# Mutating a nanobody against a Mesorhizobium Tat pathway signal protein

The target was a Tat pathway signal protein from Mesorhizobium.

Target sequence: MADSDNNTTLPFVTRRKVLAGTAIAMAATQATSFARSDLEGDDAIDPAVSVWRRWQAAWEETEQLCNQQQRLERVLIETVGFPCTTVKLSDGESVTVHSLGALQELLRVRPANTVARARAETEIVAHQARWDAAGREIGYSTSLLTECEAAERAQALLELLSQVPATSLAGIAAKLDAVLREGEYSLHDGESPWPQIRSALDDIARIREQKVTS

Starting nanobody: QVQLVESGGGLVQAGGSLRLSCAASGRTSSIYTMGWFRQAPGKERESVAAIRPSPGRKHYADSVKGRFTISRDNSKNTVYLQMNSLKPEDTAVYYCAAGVGGFAGFRYGSDYWGQGTQVTVSS

Computed backbone of the complex, before any changes:
Amino acid sequence: MADSDNNTTLPFVTRRKVLAGTAIAMAATQATSFARSDLEGDDAIDPAVSVWRRWQAAWEETEQLCNQQQRLERVLIETVGFPCTTVKLSDGESVTVHSLGALQELLRVRPANTVARARAETEIVAHQARWDAAGREIGYSTSLLTECEAAERAQALLELLSQVPATSLAGIAAKLDAVLREGEYSLHDGESPWPQIRSALDDIARIREQKVTS
Amino acid sequence: QVQLVESGGGLVQAGGSLRLSCAASGRTSSIYTMGWFRQAPGKERESVAAIRPSPGRKHYADSVKGRFTISRDNSKNTVYLQMNSLKPEDTAVYYCAAGVGGFAGFRYGSDYWGQGTQVTVSS
């Protein structure tokens, strides 16, 4: 009885349980023990170490901006709700969509009566407008752009890292550190090739430390 | 119009691996996030993994972290899900999805869906 009323309104959207299943979480990304170590002397002049330092900074900035973007999006979802409308189709099914474009594409092949269509179009446009306005107020729209730009710069530095030669064990370790952090945010489990790459990085770092202290 | 076509499902024994593919065709400048949902028999659909088109920022459900890897081939507009160490509870229909929101918004709603591909993990 009450579900029908709820299903014809925006909240239902939520089939709250269905769409809010297991949350997609950002992997907690930690620097390797090598990346946490200080690099000085001849290691610092290695061109691969130089590029790696720039990459590391950009990579960390991207992580911070991504976390910020996710927090701001969650605030918008809690305060405005993610944009949506539910339209009852002529075949009796109700479908929820999250953009005007998706609504128009749906209705091109699965029609709804003219009144239902007009109401759904009005609802999604208004909901999107509230989302956009709130997003501008809290900096969400800017955070998406800024994160994308930081991520592109990090990717360019990663490409450059593959092209510059390493001139020290530290430079080789830097390249492996980048592989580990780019290839898998969670370094869980024994899945190849990550344990083998981590073992090689750890060995290089240990051998390097023995040489530096001698 | 955006069309998503999944492939790569099948039957596999526990501990095995499968690789799902999702090819996107058509045009939409507003699609930001692509990824995978799954629905097991008698259960509600849940998000599994998501990726943005550049650079490969990725998110995973807690239940699959460390076992599943999402990746993207930018040149083919194709997203992959490498599923390792499969368990019987991974049995589900896996759907490729795409939407306009970031990772949190992807979880709450996507407008474009594939038809699904069955993954069955036997004990």
């Amino acid at each position: 009885m009450a579900d029908s009323d709820n299903n014809t309104t925006l909240p239902f959207v939520t089939r709250r349980k269905v769409l809010a299943g297991t949350a997609i979480a950002m992997a907690a990304t930690q620097a390797t023990s090598f990346a946490r170590s200080d690099l000085e002397g001849d290691d610092a002049i290695d061109p691969a170490v130089s590029v790696w330092r720039r990459w590391q900074a950009a990579w960390e900035e991207t992580e911070q901006l991504c976390n910020q973007q996710q927090r701001l999006e969650r605030v918008l979802i809690e305060t405005v709700g993610f944009p949506c409308t539910t339209v009852k189709l002529s075949d009796g099914e109700s479908v929820t969509v999250h953009s005007l474009g998706a609504l128009q594409e749906l209705l091109r092949v699965r029609p709804a009566n003219t009144v239902a269509r007009a109401r759904a179009e009005t609802e999604i446009v208004a909901h999107q407008a509230r989302w956009d306005a709130a997003g501008r107020e809290i900096g969400y729209s800017t955070s998406l752009l800024t994160e994308c730009e930081a991520a592109e710069r990090a990717q360019a530095l990663l490409e450059l890292l593959s092209q510059v030669p390493a001139t020290s064990l530290a430079g080789i370790a830097a390249k492996l550190d980048a592989v580990l952090r780019e290839g898998e945010y969670s370094l869980h489990d024994g899945e190849s090739p990550w344990p083998q790459i981590r073992s090689a990085l750890d060995d290089i770092a240990r051998i390097r430390e023995q040489k530096v202290t001698s | 119009q955006v069309q998503l076509v999944e492939s790569g499902g099948g039957l596999v024994q526990a501990g095995g691996s499968l690789r799902l593919s999702c090819a996107a065709s058509g045009r939409t400048s507003s699609i930001y996030t692509m990824g995978w949902f799954r629905q097991a028999p008698g259960k509600e659909r849940e998000s599994v993994a998501a990726i943005r088109p550049s650079p490969g920022r990725k998110h995973y459900a807690d239940s699959v972290k460390g076992r599943f890897t999402i990746s993207r081939d930018n040149s083919k507009n194709t997203v992959y899900l490498q599923m390792n160490s499969l368990k019987p509870e991974d049995t589900a229909v896996y759907y490729c999805a795409a939407g306009v929101g970031g990772f949190a918004g992807f979880r709450y709603g996507s407008d474009y869906w594939g038809q699904g591909t069955q993954v069955t993990v036997s004990s």

Every structure and every shift in binding here came from computation, not from experiment.

## 1. H59I/F103H

We begin with nanobody His59 in CDR2 and Phe103 in CDR3, numbering each chain sequentially. The starting design had no reliable placement on the target, so their contacts were unknown. The mutant ranked lower, and it could not be placed reliably either.

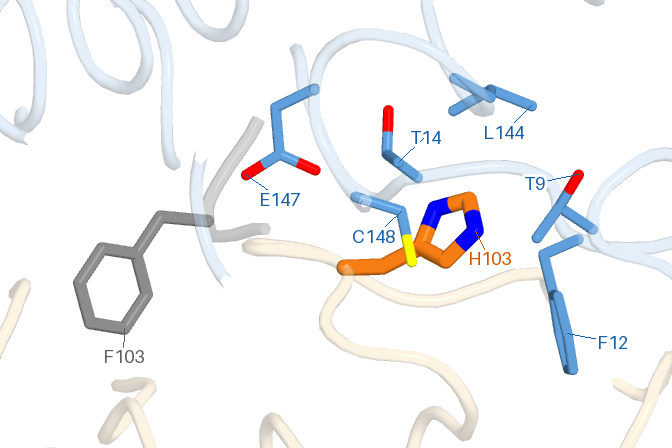
F103H near target Phe12, Leu144 and Glu147, with the old binder overlaid on the new pose (old side chain gray, new orange, target residues blue). Each close-up shows one of several predicted models, with close polar atoms joined by dashes; the text counts only contacts that most of the models share.

## 2. G102E/Y112D

Next, two acids entered CDR3, replacing Gly102 and Tyr112, neither with a known partner. The pair was predicted to be harmful. No trustworthy pose emerged to explain why.

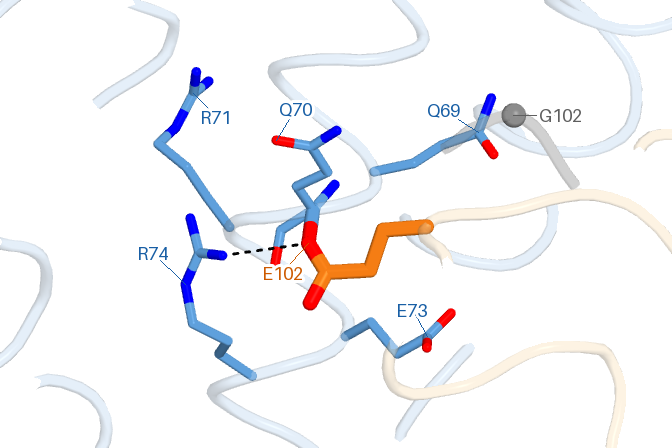
G102E near target Gln70, Glu73 and Arg74, with the old binder overlaid on the new pose.

## 3. Y32N/D111Y

Here CDR1 lost a tyrosine and CDR3 traded an acid for one, again at positions with unknown contacts. This mutant ranked worse, and its placement stayed uncertain.

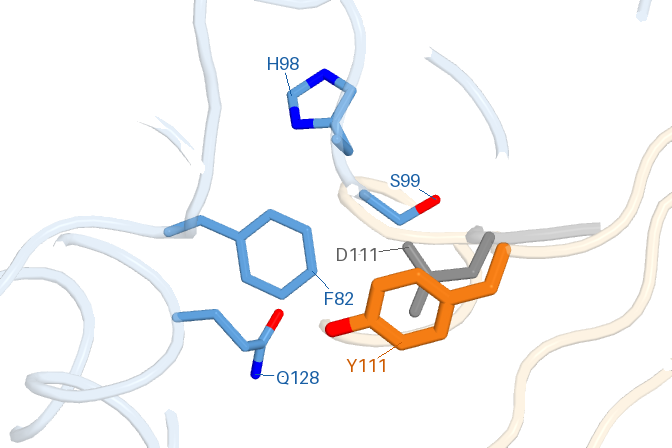
An overlay showing D111Y near target Phe82, His98 and Ser99.

## 4. F103N/R107Y

These mutations removed the ring of Phe103 and the charge of Arg107 from the still unplaced CDR3. They were predicted to weaken binding, with no dependable structure to interpret.

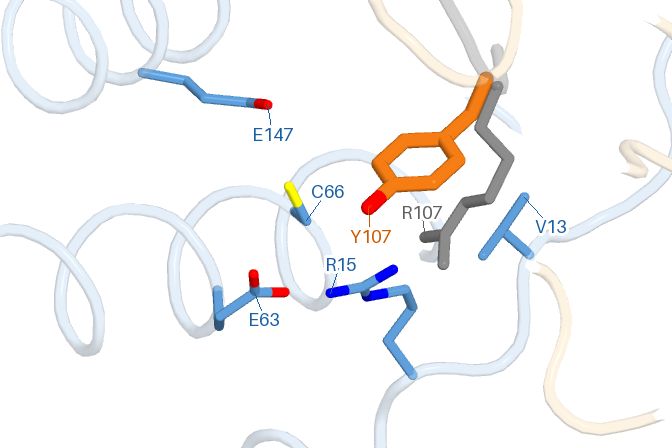
An overlay showing R107Y near target Arg15, Glu63 and Cys66.

## 5. G102K/G109N

Two CDR3 glycines, their partners unknown, gained polar side chains. The mutant ranked lower and found no clear pose, leaving the starting design as the incumbent.

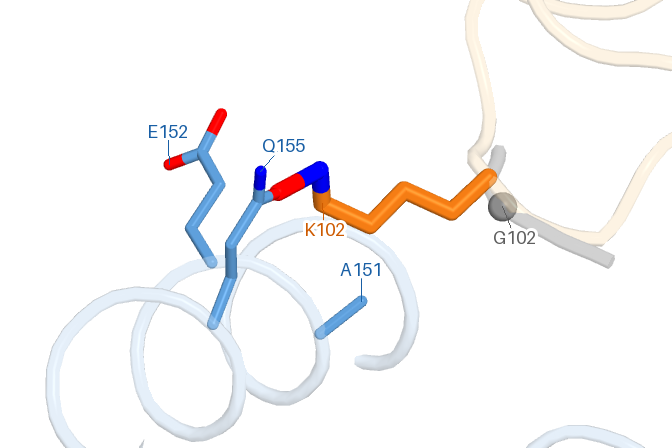
An overlay showing G102K near target Ala151, Glu152 and Gln155.

## 6. A104E/R107V

This pair made CDR3 more negative by replacing Ala104 and Arg107, neither with a known partner. It was predicted to strengthen binding, and the mutant became the incumbent.

Now there was a credible pose. Nanobody Glu104 formed a salt bridge with target Arg74, rested against target Glu73 and hydrogen-bonded to it through the backbone. Val107 lay against target Arg15, where an arginine might have been repelled. Better charge matching was a plausible reason, though neither mutation was tested alone.

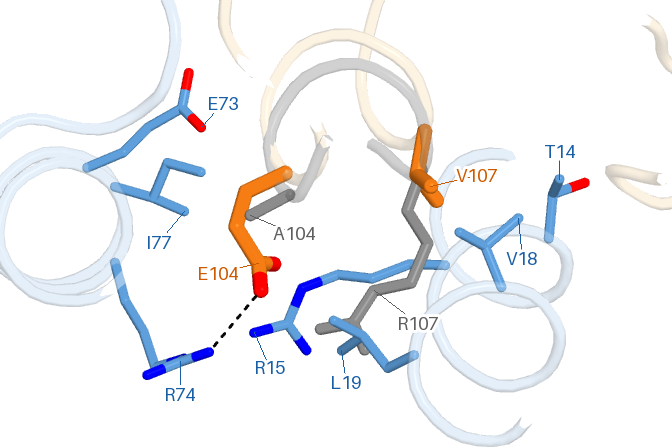
A104E/R107V with target Arg15, Glu73, Arg74 and Ile77.

## 7. G105A/Y108R

In CDR3, the backbone of Gly105 hydrogen-bonded to target Glu73, while Tyr108 leaned on target Ile77 and Phe82. With alanine and arginine in their places, the mutant ranked higher and took over as incumbent.

Ala105 kept the backbone bond and added contact with Phe82, while Arg108 retained the tyrosine's partners. The pose shifted, and nanobody Gln1 let go of target Glu105. A methyl group against an aromatic ring may have helped, but its effect could not be separated from the arginine's.

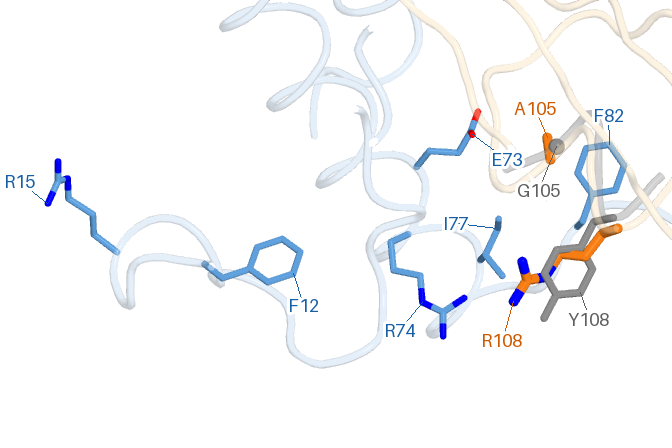
G105A/Y108R with target Glu73, Ile77 and Phe82.

## 8. R108Y/D111E

Arg108, on target Ile77 and Phe82, went back to tyrosine, and Asp111 grew by one carbon. That aspartate had hydrogen-bonded to target Ser99 and to the backbone there and at His98, while touching target His98 and Ala102. The mutant ranked worse.

Tyr108 met the same hydrophobic patch, but Glu111 had no lasting contact, and in the altered pose nanobody Arg57 lost its bond to the backbone of target Trp59. The longer acid may have fitted the target loop poorly, though the reversion could also have contributed.

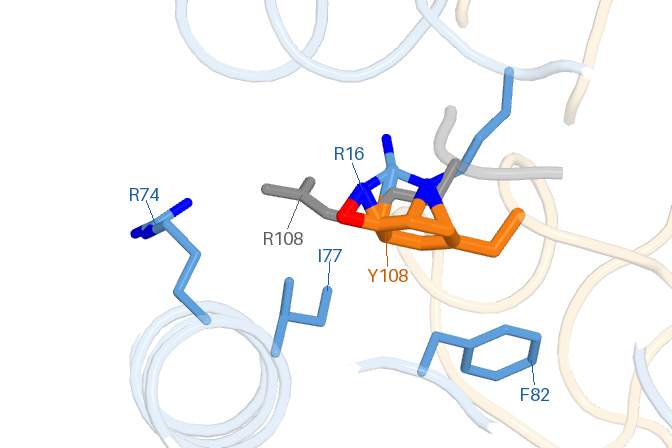
R108Y with target Arg74, Ile77 and Phe82.

## 9. E104A/A105R

Nanobody Glu104 paired with target Arg74, Ala105 touched target Phe82, and both backbones bonded to target Glu73. Changing them to alanine and arginine was predicted to be very harmful.

The pose became unreliable. Losing the salt bridge, crowding a snug site with arginine, or both could have been responsible.

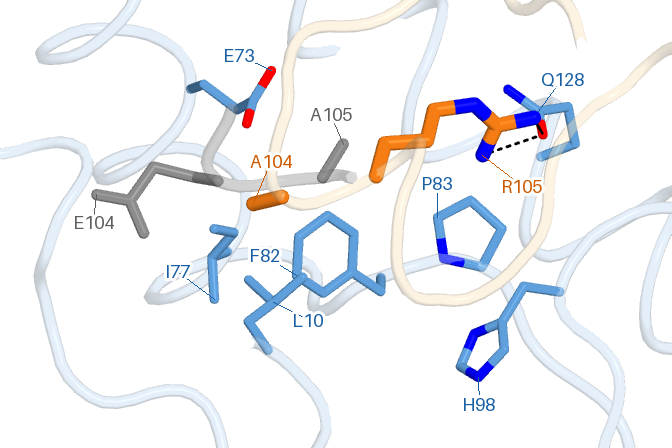
E104A/A105R with target Glu73, Ile77 and Phe82.

## 10. R52T/V100Y

Arg52 in CDR2 formed a salt bridge with target Glu147, hydrogen-bonded to Gln69 and touched Cys66. Val100 in CDR3 only grazed target Leu144. With threonine and tyrosine there, the mutant ranked far lower.

Thr52 held nothing consistently, and Tyr100 met target Ser99. As the nanobody moved, its Arg57 traded target Trp59 for Glu147 and its Pro55 reached target Cys148 and Glu152, but its Tyr32 lost target Leu144 and Glu147. Threonine was probably too short to do the arginine's job, although the bulky tyrosine may have shared the blame.

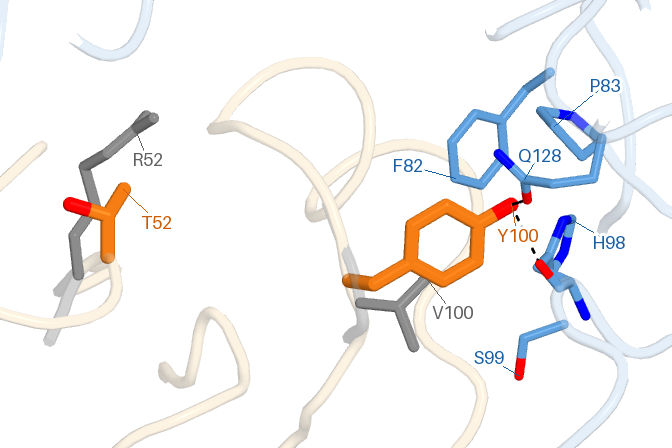
An overlay showing R52T/V100Y with target Phe82, His98 and Ser99.

## 11. P55S/S110A

Pro55 in CDR2 merely brushed target Gln155 and Glu182, and Ser110 in CDR3 skimmed target His98. The mutant ranked better and became the incumbent.

Ser55 lightly touched target Thr62, Glu147 and Ala151, and Ala110 had no stable partner, so local contacts explained little. The pose adjusted, bringing nanobody Lys58 onto target Tyr185. Meanwhile Tyr32 lost its bond to target Glu147, Arg52 left Cys66, and Arg57 left Trp59. Removing proline's constraint perhaps let CDR2 settle differently.

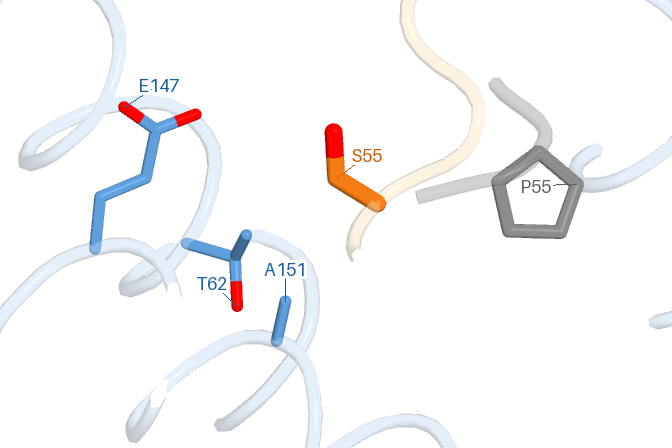
An overlay showing P55S near target Thr62, Glu147 and Ala151.

## 12. R57T/G102T

Arg57 in CDR2 now formed a salt bridge with target Glu63, hydrogen-bonded to Asn67 and lay against Cys66. The backbone of nanobody Gly102 bonded to target Glu73. Threonine at both positions was predicted to weaken binding greatly.

No dependable pose remained. Threonine lacks arginine's reach and charge, and its branching restricts a backbone that glycine leaves free, so either mutation could have done the damage.

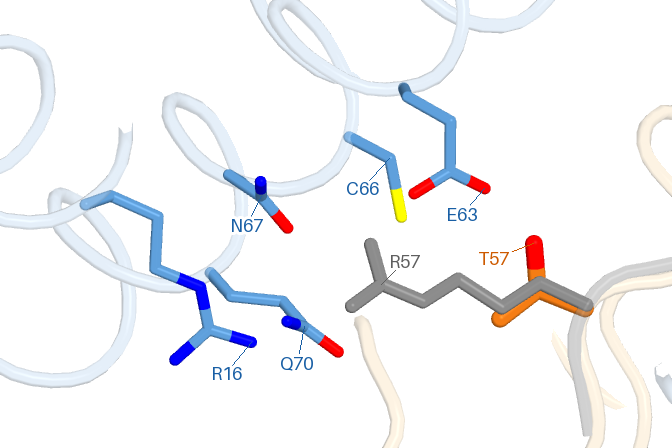
R57T, laid onto the earlier pose, with target Glu63, Cys66 and Asn67.

## 13. R52T/G101F

Nanobody Arg52 bonded to target Gln69, Gln70 and Glu147, while Gly101 in CDR3 hardly reached target Glu73, Tyr140 and Leu144. Shortening the first and enlarging the second gave a mutant that ranked far worse.

Phe101 nestled among target Phe82, Trp131 and Tyr140, but Thr52 again found no steady partner. In the shifted pose, nanobody Tyr32 gained target Gln69 and Glu147, and Lys58 lost target Tyr185. Apparently the new aromatic contacts either failed to repay the loss of Arg52 or themselves displaced the nanobody.

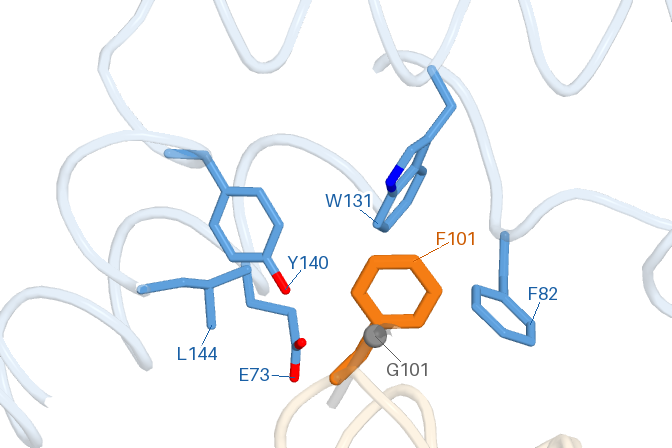
G101F with target Phe82, Trp131 and Tyr140.

## 14. E104R/A105R

Arginines replaced nanobody Glu104, which contacted target Glu73, Arg74 and Ile77, and Ala105, which contacted target Glu73 and Phe82. The mutant ranked much lower.

Its placement was again uncertain. Reversing the charge opposite Arg74 plausibly caused repulsion, but this mutant shared A105R with mutant 9, so bulk at 105 could have explained both results.

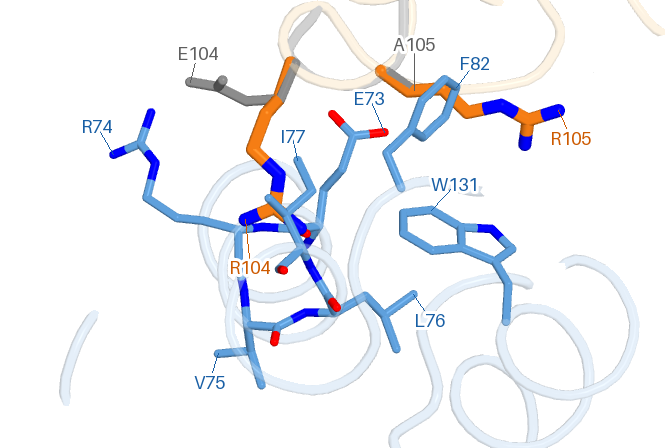
E104R/A105R, laid onto the earlier pose, with target Glu73, Arg74, Ile77 and Phe82.

## 15. R52H/G109T

Nanobody Arg52, bonded to target Gln69, Gln70 and Glu147, became histidine. Gly109, at the fringe of target Phe82 and His98, became threonine. The pair was predicted to be harmful.

His52 only brushed target Cys66, Gln69 and Glu147, while Thr109 settled against Phe82 and His98. The pose moved, and nanobody Tyr32 picked up Gln69 and Glu147. Histidine, shorter and mostly uncharged, probably could not sustain the arginine's polar network.

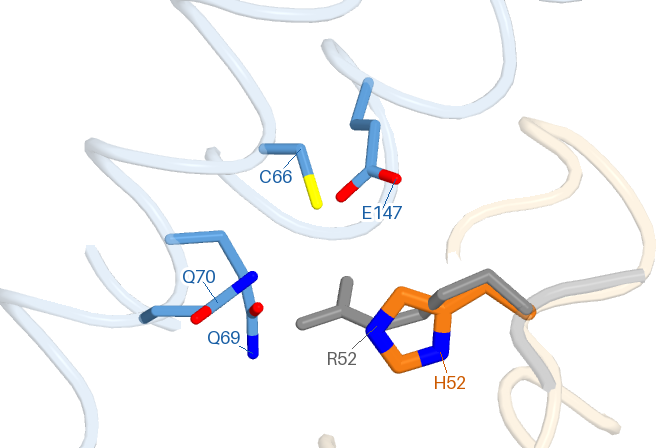
R52H with target Cys66, Gln69, Gln70 and Glu147.

## What the predictions favored

The best design was mutant 11, carrying P55S/A104E/G105A/R107V/Y108R/S110A. It ranked far higher than the start and had a confidently predicted interface.

Final sequence: QVQLVESGGGLVQAGGSLRLSCAASGRTSSIYTMGWFRQAPGKERESVAAIRPSSGRKHYADSVKGRFTISRDNSKNTVYLQMNSLKPEDTAVYYCAAGVGGFEAFVRGADYWGQGTQVTVSS

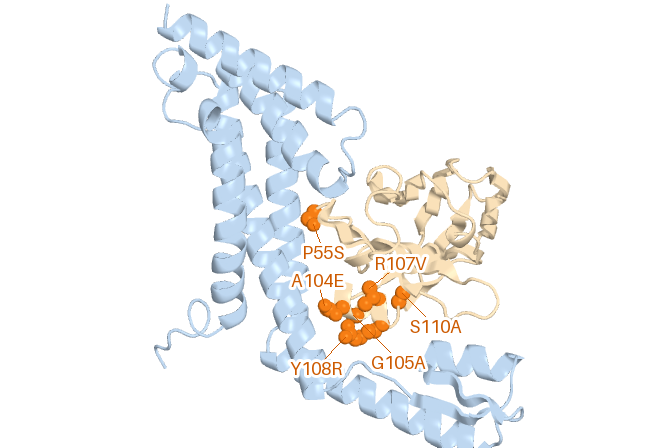
The whole final complex, with the target pale blue, the nanobody pale orange and its mutated side chains as orange spheres.

So what did this target want? The predictions favored a CDR3 whose backbone, from 102 to 105, hydrogen-bonded to target Glu73. That stretch had glycine at 102, phenylalanine at 103 on target Gln70, an acid at 104 facing target Arg74, and a small side chain at 105 against target Phe82. Nearby, the long Arg108 covered target Ile77 and Phe82.

In CDR2, they favored long, positive side chains at 52 and 57, reaching target Glu147 and Glu63. Around these, nanobody Tyr32 and Ser54 lay on target Cys148, while Lys58, Tyr60 and Thr69 met the target's Tyr185 to His188 segment.

Because mutations came in pairs, the warnings remained inferences: avoid shortening Arg52 or Arg57, replacing Gly102, or removing the acid at 104 while enlarging 105. Extra packing elsewhere never made up for losing Arg52 in these predictions.